# Fitting a minibinder to a PAS domain

The surface covered by this binder was a largely hydrophobic stretch of a PAS domain-containing protein from Candidatus Lokiarchaeota archaeon. It took in the N-terminal loop, a helix rich in phenylalanine and isoleucine, and the neighbouring β-strands.

Target sequence: MGKNNINIEFFRGIIESIPAEIVIIDNNHKILLANKFAREKYSNSSPQLREGNSIFACHKNEKSHQIIQNAYDEIKKGKDRVYIYNSDETGKPAYLIAVRDSERNILGYYEWFE

Starting binder, 74 residues: DYELTEEDRKAFREMVRYMKRLIREAKDMDFDELFEAAYGRFLPLVEEDEENKFYFYTFLQIVLRRAFRRIRGR

Modelled complex:
Amino acid sequence: MGKNNINIEFFRGIIESIPAEIVIIDNNHKILLANKFAREKYSNSSPQLREGNSIFACHKNEKSHQIIQNAYDEIKKGKDRVYIYNSDETGKPAYLIAVRDSERNILGYYEWFE
Amino acid sequence: DYELTEEDRKAFREMVRYMKRLIREAKDMDFDELFEAAYGRFLPLVEEDEENKFYFYTFLQIVLRRAFRRIRGR
């Protein structure tokens, strides 16, 4: 039987399985989902990267807290994708990307690592 | 709770296939226009619930943007 009532378990399950770092965060900066790839990558350096924890608990550097807060402020002003810093591990850029509804209301954001 | 069934994997593959076709064929549409088209296409399949709707938006943003980047190079 095909899928006719796609639910939260499907969406969260797909995100969990994507082979890239995905961390979904609400408007109170609380982690809603850190996918398997992200959790495994940061299991030693940021073991607090788990649902329910503050994203700020996962970043030990106060400059990182300010950068994330500033990026979120830009998202609130309407920007959809905000560069934050390059990963120390890979040297590649990381972004905060807004999650919006069809009326452009901000629902949250996620971290995107290249 | 988040263990995907084979039916889930098949549905996801079909959704990705549709999104990739849309990106390739509607070259005059930007990401926001493609998002609205995909949203409208899949919304009837999505269980009506506020929390589910949040994850639907999030899923669609992530999956469509990944496909868009691969196909359009931006």

Binder helix 1 lay against target Phe10 and Ile14, the end of helix 2 made backbone hydrogen bonds with target Ile6, and helix 3 ran along both the target helix and the strands.

All structures and outcomes were computed, not measured, with each effect inferred by comparing predicted interfaces. Each mutant carried swaps in the binder and was compared with its parent, the best design up to that point. Swaps were carried forward only where a mutant became the new parent.

## Mutant 1

The swaps were leucine 45 to methionine and phenylalanine 54 to aspartate. Leu45 had touched target Ile6, while Phe54 sat among target Ile24, Leu32, Val99 and Leu107. The pair weakened predicted binding.

Met45 kept its contact, but Asp54 left the hydrophobic patch and lay beside target Asp101. Trading a buried ring for repelling negative charges was the likelier cause.

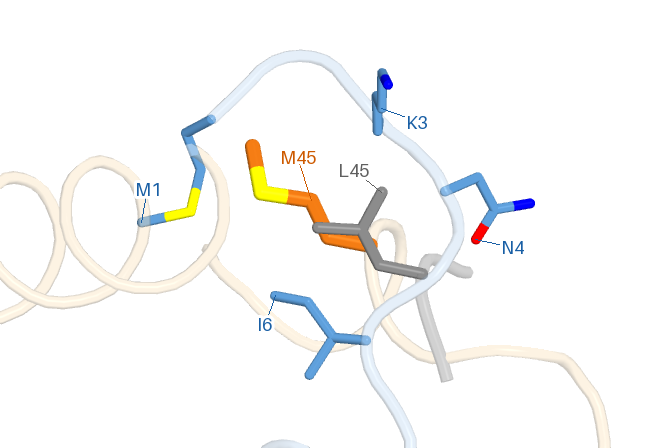
Leucine 45 to methionine, with the old side chain gray, the new one orange, and target Met1, Lys3, Asn4 and Ile6 blue. Only one of the repeated predictions is pictured each time, with dashes for its possible hydrogen bonds; only those that persist from model to model count as bonds in the text.

## Mutant 2

Tyrosine 55 to phenylalanine came with phenylalanine 59 to alanine. Tyr55 had touched target Ile8 and Phe11 and hydrogen-bonded to Arg12; Phe59 had met target Phe10, Phe11 and Ile14. The computed outcome for engagement of the target was a loss.

Phe55 reached target Leu33 but lacked the hydrogen bond, and Ala59 touched only target Phe11 and Ile15. Removing the ring at 59 probably left a cavity.

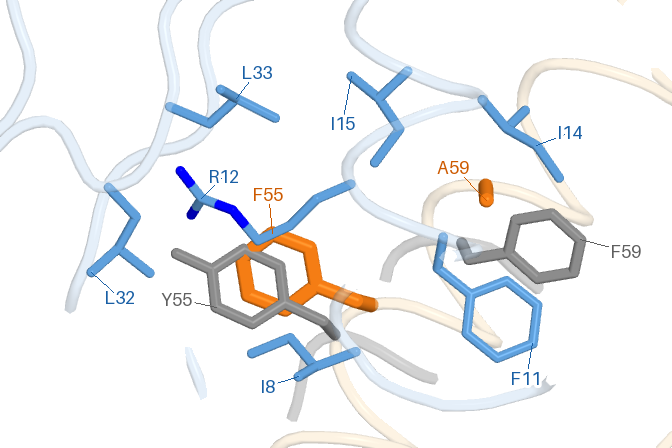
Tyrosine 55 to phenylalanine and phenylalanine 59 to alanine, near target Phe11, Arg12, Ile14 and Ile15.

## Mutant 3

This mutant combined glutamate 51 to tryptophan with isoleucine 62 to glutamate. Glu51 had rested on target Ile8, and Ile62 on target Ile22 and Tyr110. With both introduced, the predicted verdict for binding was severe impairment.

The binder could no longer be placed reliably, so there were no new contacts to read. One plausible cost was stripping water from a charge at the hydrophobic site of position 62.

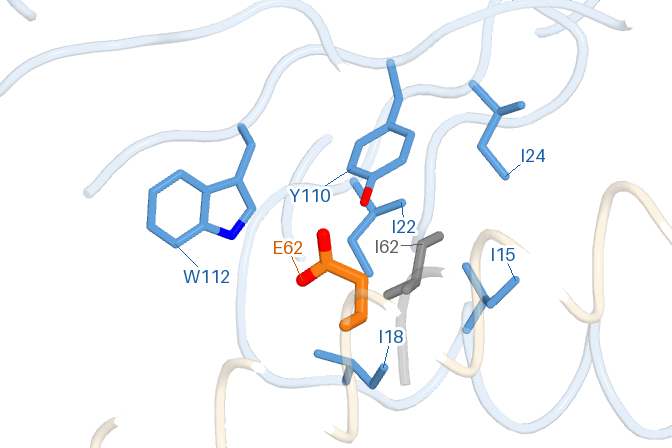
Isoleucine 62 to glutamate, with target Ile22, Ile24 and Tyr110.

## Mutant 4

Glutamate 47 to valine was paired with tyrosine 55 to tryptophan. Glu47 had lain along target Asn5 to Asn7, and Tyr55 against target Ile8, Phe11 and Arg12. Of parent and mutant, the better predicted binder was the mutant, which became the new parent.

Val47 preserved the old contacts, including a backbone hydrogen bond. Trp55 gave up the hydrogen bond to target Arg12 but added target Ile15, Ile24, Leu32 and Leu33. Its larger ring bridged helix and strands, probably explaining the gain, though neither swap was tested alone.

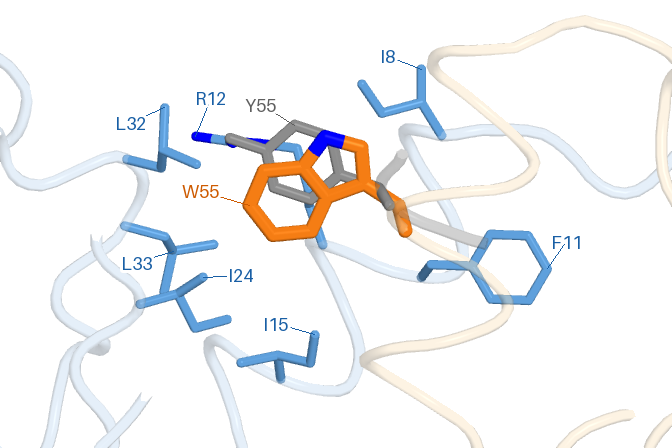
Tyrosine 55 to tryptophan, among target Phe11, Ile15, Ile24, Leu32 and Leu33.

## Mutant 5

Next came methionine 15 to phenylalanine and glutamate 51 to arginine. Met15 had touched target Met1 and Phe10, and Glu51 target Ile8. Once they were replaced, the binder was expected to hold the target far more loosely.

Phe15 found no stable partner, and Arg51 only grazed target Ile8. The salt bridge from binder Asp8 to target Lys3 also disappeared. A rigid ring may not have fitted where flexible methionine did, although the charge reversal could also have contributed.

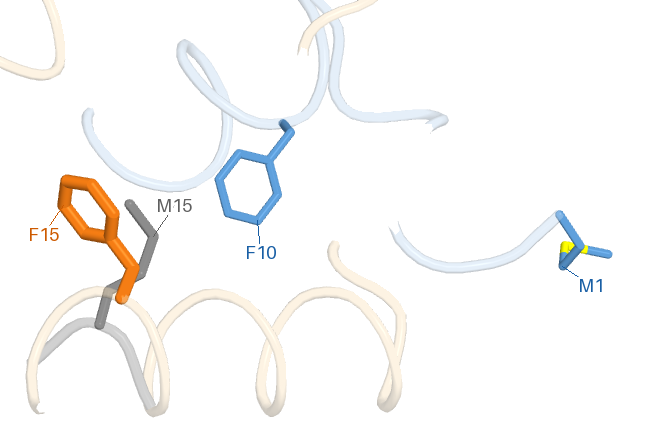
Methionine 15 to phenylalanine, with target Met1 and Phe10.

## Mutant 6

Phenylalanine 12 to leucine accompanied glutamate 51 to aspartate. Phe12 had leaned on target Phe10 and Ile14, and Glu51 on target Ile8. Together the swaps weakened modelled binding.

Leu12 kept both partners, while Asp51 lost its hold on the target. Both side chains were smaller, and they may simply have covered less hydrophobic surface.

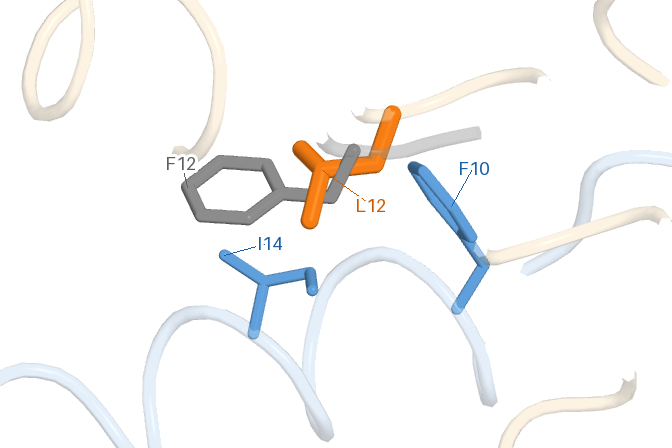
Phenylalanine 12 to leucine, beside target Phe10 and Ile14.

## Mutant 7

The swaps were tryptophan 55 to glutamate and isoleucine 62 to leucine. Trp55 had filled the pocket between the target helix and strands, and Ile62 had touched target Ile22 and Tyr110. The predicted result for target engagement was a large loss.

No trustworthy arrangement of the complex emerged. A carboxylate in that hydrophobic pocket seemed a likelier cause than the conservative change at 62.

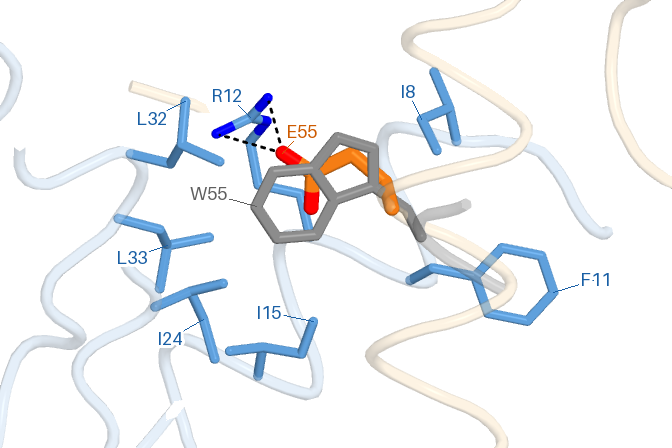
Tryptophan 55 to glutamate, with target Phe11, Ile15, Ile24 and Leu32.

## Mutant 8

Leucine 4 to histidine was joined by valine 63 to leucine. Leu4 had covered target Gly13 and Ile14, whereas Val63 only brushed target Ile18. With these in place, the computed verdict was impaired binding.

The binder shifted on the target. His4 hydrogen-bonded to target Asn7, Leu63 met target Phe11 and Ile15, and binder Tyr2 let go of target Arg12 and Gly13. The new contacts apparently did not repay the disturbance.

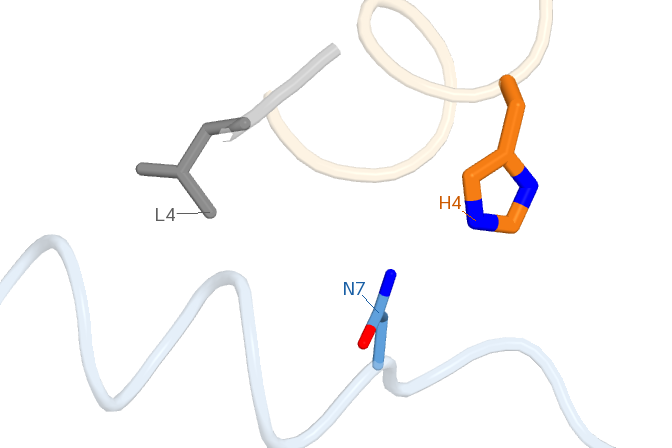
Leucine 4 to histidine near target Asn7, with the old binder laid onto the new pose.

## Mutant 9

This mutant carried glutamate 14 to alanine and asparagine 52 to aspartate. Both old residues had hydrogen-bonded to the target backbone, Glu14 at Met1 and Asn52 at Ile6 and Ile8. Of the two designs, the parent was by far the better predicted binder.

Ala14 made no lasting contact, and Asp52 merely skimmed target Ile8 and Phe11. Asparagine's amide both donates and accepts hydrogen bonds, whereas a carboxylate only accepts, which may explain why so similar a shape lost those bonds.

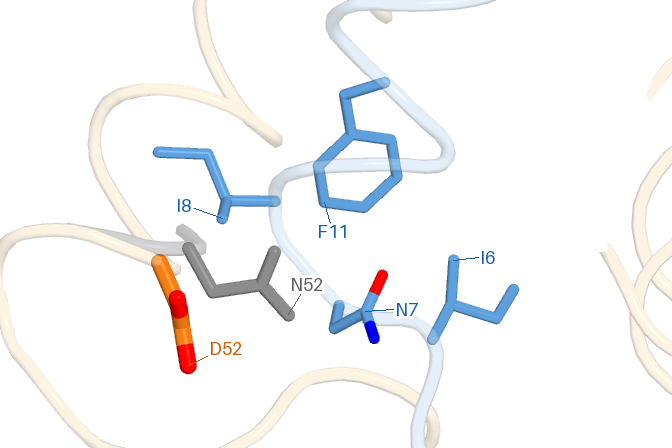
Asparagine 52 to aspartate, with target Ile6, Asn7, Ile8 and Phe11.

## Mutant 10

Phenylalanine 54 to arginine came with arginine 65 to proline. Phe54 had contacted target Leu32, Val99 and Leu107; Arg65 had lain on target Trp112, near the like charge of target Arg81. So altered, the binder was predicted to bind much more loosely.

Its position on the target became uncertain. Either swap could have been responsible, since arginine brought charge to a hydrophobic patch and proline tends to break helices.

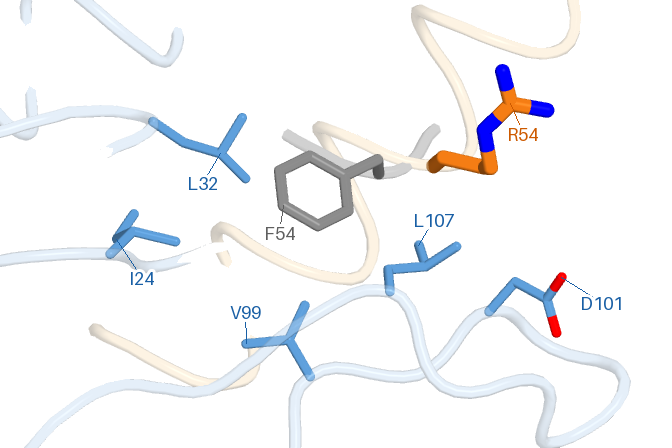
Phenylalanine 54 to arginine, with target Leu32, Val99, Asp101 and Leu107.

## Mutant 11

Alanine 11 to serine was combined with isoleucine 62 to valine. Ala11 had touched target Lys3 and Phe10, and Ile62 target Ile22 and Tyr110. The swaps reduced predicted binding.

Val62 kept both partners, but Ser11 and binder Asp8 each lost target Lys3. A looser helix 1, or one carbon fewer at 62, could have accounted for the decline.

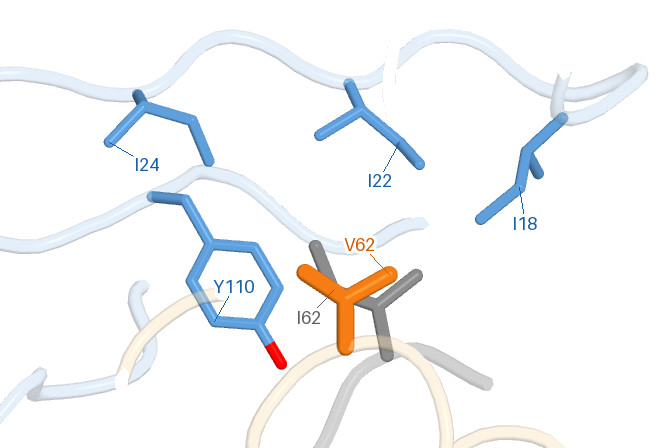
Isoleucine 62 to valine, among target Ile18, Ile22, Ile24 and Tyr110.

## Mutant 12

The swaps were arginine 41 to glutamate and arginine 66 to phenylalanine. Arg41 had scarcely reached target Met1, while Arg66 rested on target Ile18 and Trp112. The modelled outcome for engagement was essentially no change, and the parent stayed.

Glu41 had no regular partner. Phe66 kept the old contacts and added target Ala20, suggesting that a ring and arginine's long chain served about equally well there.

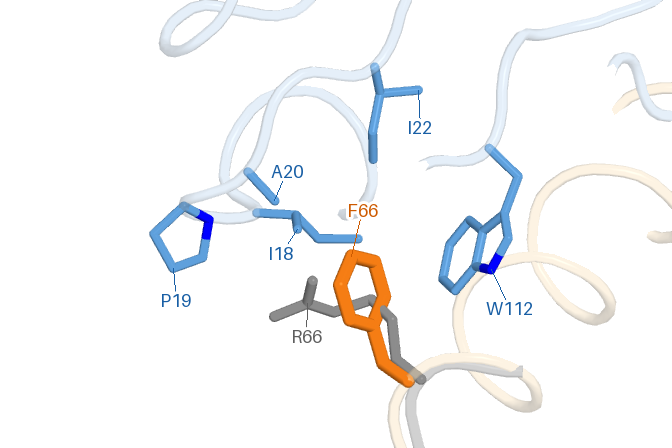
Arginine 66 to phenylalanine, near target Ile18, Ala20 and Trp112.

## Mutant 13

Glutamine 61 to serine was paired with arginine 69 to lysine. Gln61 had hydrogen-bonded to target Tyr110, and Arg69 had only grazed target Glu114. With both introduced, the predicted verdict for binding was improvement, and this mutant became the parent.

Ser61 kept the hydrogen bond, and Lys69 formed a salt bridge with target Glu114. Binder Thr58 also gained target Val99, and binder Ile62 gained target Ile15. The shorter serine may have let helix 3 settle closer.

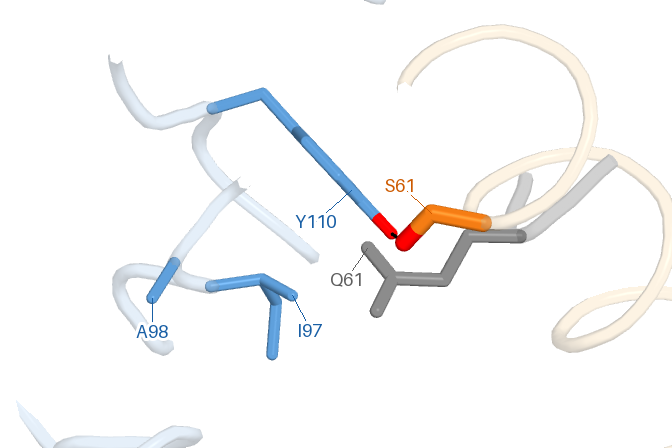
Glutamine 61 to serine, beside target Ile97, Ala98 and Tyr110.

## Mutant 14

Next were glutamate 7 to tyrosine and phenylalanine 12 to tyrosine. Glu7 had lacked a steady partner, while Phe12 touched target Phe10 and Ile14. Neither parent nor mutant was clearly the better predicted binder, so the parent was retained.

Tyr7 likewise found no partner, and Tyr12 kept both contacts. The ring at 12 seemed to do the same job with or without a hydroxyl.

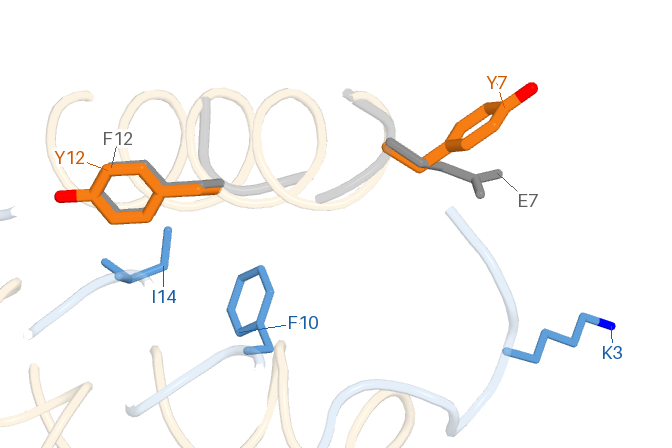
Phenylalanine 12 to tyrosine and glutamate 7 to tyrosine, with target Lys3, Phe10 and Ile14.

## Mutant 15

Phenylalanine 59 to valine accompanied arginine 65 to valine. Phe59 had met target Phe10, Phe11 and Ile14; Arg65 had touched target Ile97 and Trp112 and hydrogen-bonded to Tyr110. After these swaps, the binder was expected to grip far more loosely.

Val59 exchanged target Phe10 for Ile15, and Val65 retained only target Trp112. Valine was probably too short at one or both sites, and it also suits helices poorly. Removing the positive charge near target Arg81 did not compensate.

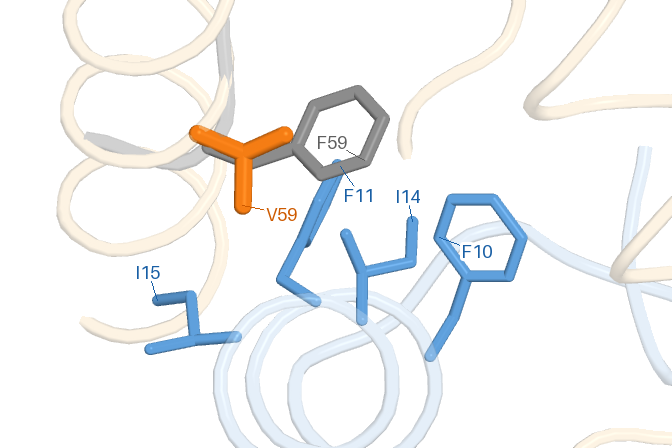
Phenylalanine 59 to valine, among target Phe10, Phe11, Ile14 and Ile15.

## Mutant 16

This mutant combined leucine 45 to tyrosine with threonine 58 to alanine. Leu45 had touched target Met1 and Ile6 and paired with the backbone of target Asn5 and Ile6; Thr58 had met target Ile24 and Val99. The swaps improved predicted binding, making this the new parent.

Tyr45 kept the same partners, and Ala58 kept only target Val99. Binder helix 1 regained contacts with target Met1 and Lys3, including the salt bridge from binder Asp8. The ring may have steadied the target's N-terminal loop, and alanine favors helices, but the contacts did not settle the cause.

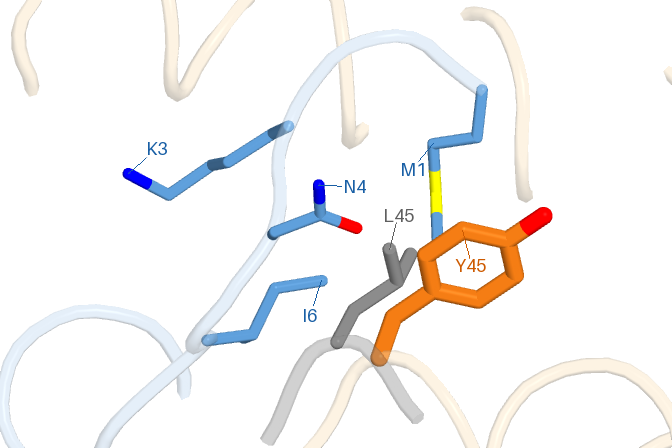
Leucine 45 to tyrosine, with target Met1, Lys3, Asn4 and Ile6.

## Mutant 17

Phenylalanine 12 to tyrosine returned, now with lysine 69 to arginine. In this parent, Phe12 had touched target Phe10 and Ile14, and Lys69 target Glu114. The computed effect on engagement was about nil, and the parent stayed.

Tyr12 held the same contacts. Arg69 turned to target Trp112 and the backbone of target Phe113, perhaps an even trade.

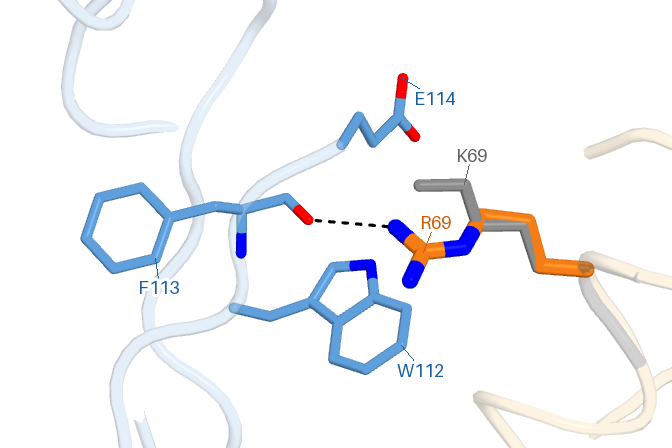
Lysine 69 to arginine, near target Trp112, Phe113 and Glu114.

## Mutant 18

The swaps were glutamate 7 to methionine and aspartate 8 to isoleucine. Glu7 had brushed target Gly2 and Lys3, while Asp8 touched target Phe10 and formed the salt bridge with Lys3. With both made, the modelled verdict for binding was impairment.

Met7 made no consistent contact, and Ile8 kept only target Phe10. Binder Ala11 and Met15 also lost the target's N-terminal loop, suggesting that the charge pair had helped hold it.

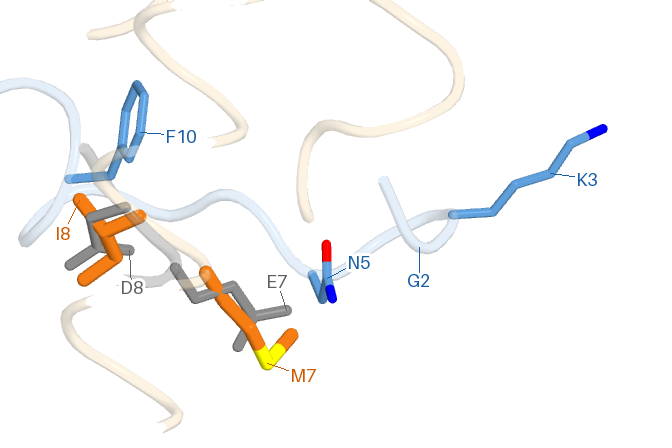
Aspartate 8 to isoleucine and glutamate 7 to methionine, with target Gly2, Lys3, Asn5 and Phe10.

## Mutant 19

Phenylalanine 42 to leucine came with serine 61 to glutamine. Phe42 had touched target Met1, and Ser61 had hydrogen-bonded to target Tyr110. Between parent and mutant, the better predicted binder was the parent.

Leu42 lost its contact. Gln61 still touched target Tyr110, but neither it nor binder Arg65 hydrogen-bonded there. This fitted a preference for a small residue at 61, although the loss at 42 could equally have mattered.

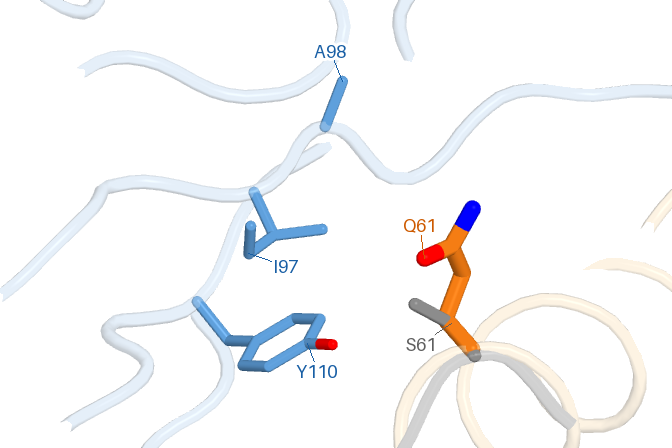
Serine 61 to glutamine, beside target Ile97, Ala98 and Tyr110.

## What the target wanted

The best design overall was mutant 16, predicted to bind far better than the start. It carried Val47 and Trp55 from mutant 4, Ser61 and Lys69 from mutant 13, and its own Tyr45 and Ala58.

Final sequence: DYELTEEDRKAFREMVRYMKRLIREAKDMDFDELFEAAYGRFLPYVVEDEENKFWFYAFLSIVLRRAFKRIRGR

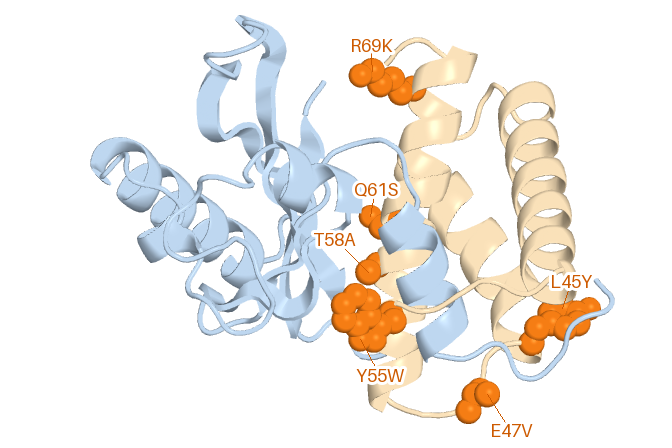
The final complex, with the target pale blue, the binder pale orange and side chains that differ from the start as orange spheres.

Because swaps came in pairs, preferences at single positions remained inferences. The predictions favored a hydrophobic core on binder helix 3: tryptophan at 55 between the target helix and strands, phenylalanine at 54 and 59, and isoleucine at 62. Beside these they favored small residues at 58 and 61, with Ser61 and Arg65 hydrogen-bonding to target Tyr110.

Along the target's N-terminal loop and helix, they favored binder Asn52 for backbone hydrogen bonds, Asp8 opposite target Lys3, methionine at 15, and aromatic rings at 12, 42 and 45. Binder positions 66 and 69 were more tolerant, accepting phenylalanine and arginine respectively.

The predictions argued against putting charge at binder positions 54, 55 or 62, shrinking the core side chains, or placing proline in helix 3. Every mutant that replaced binder Glu51 also fared worse, though always alongside another swap.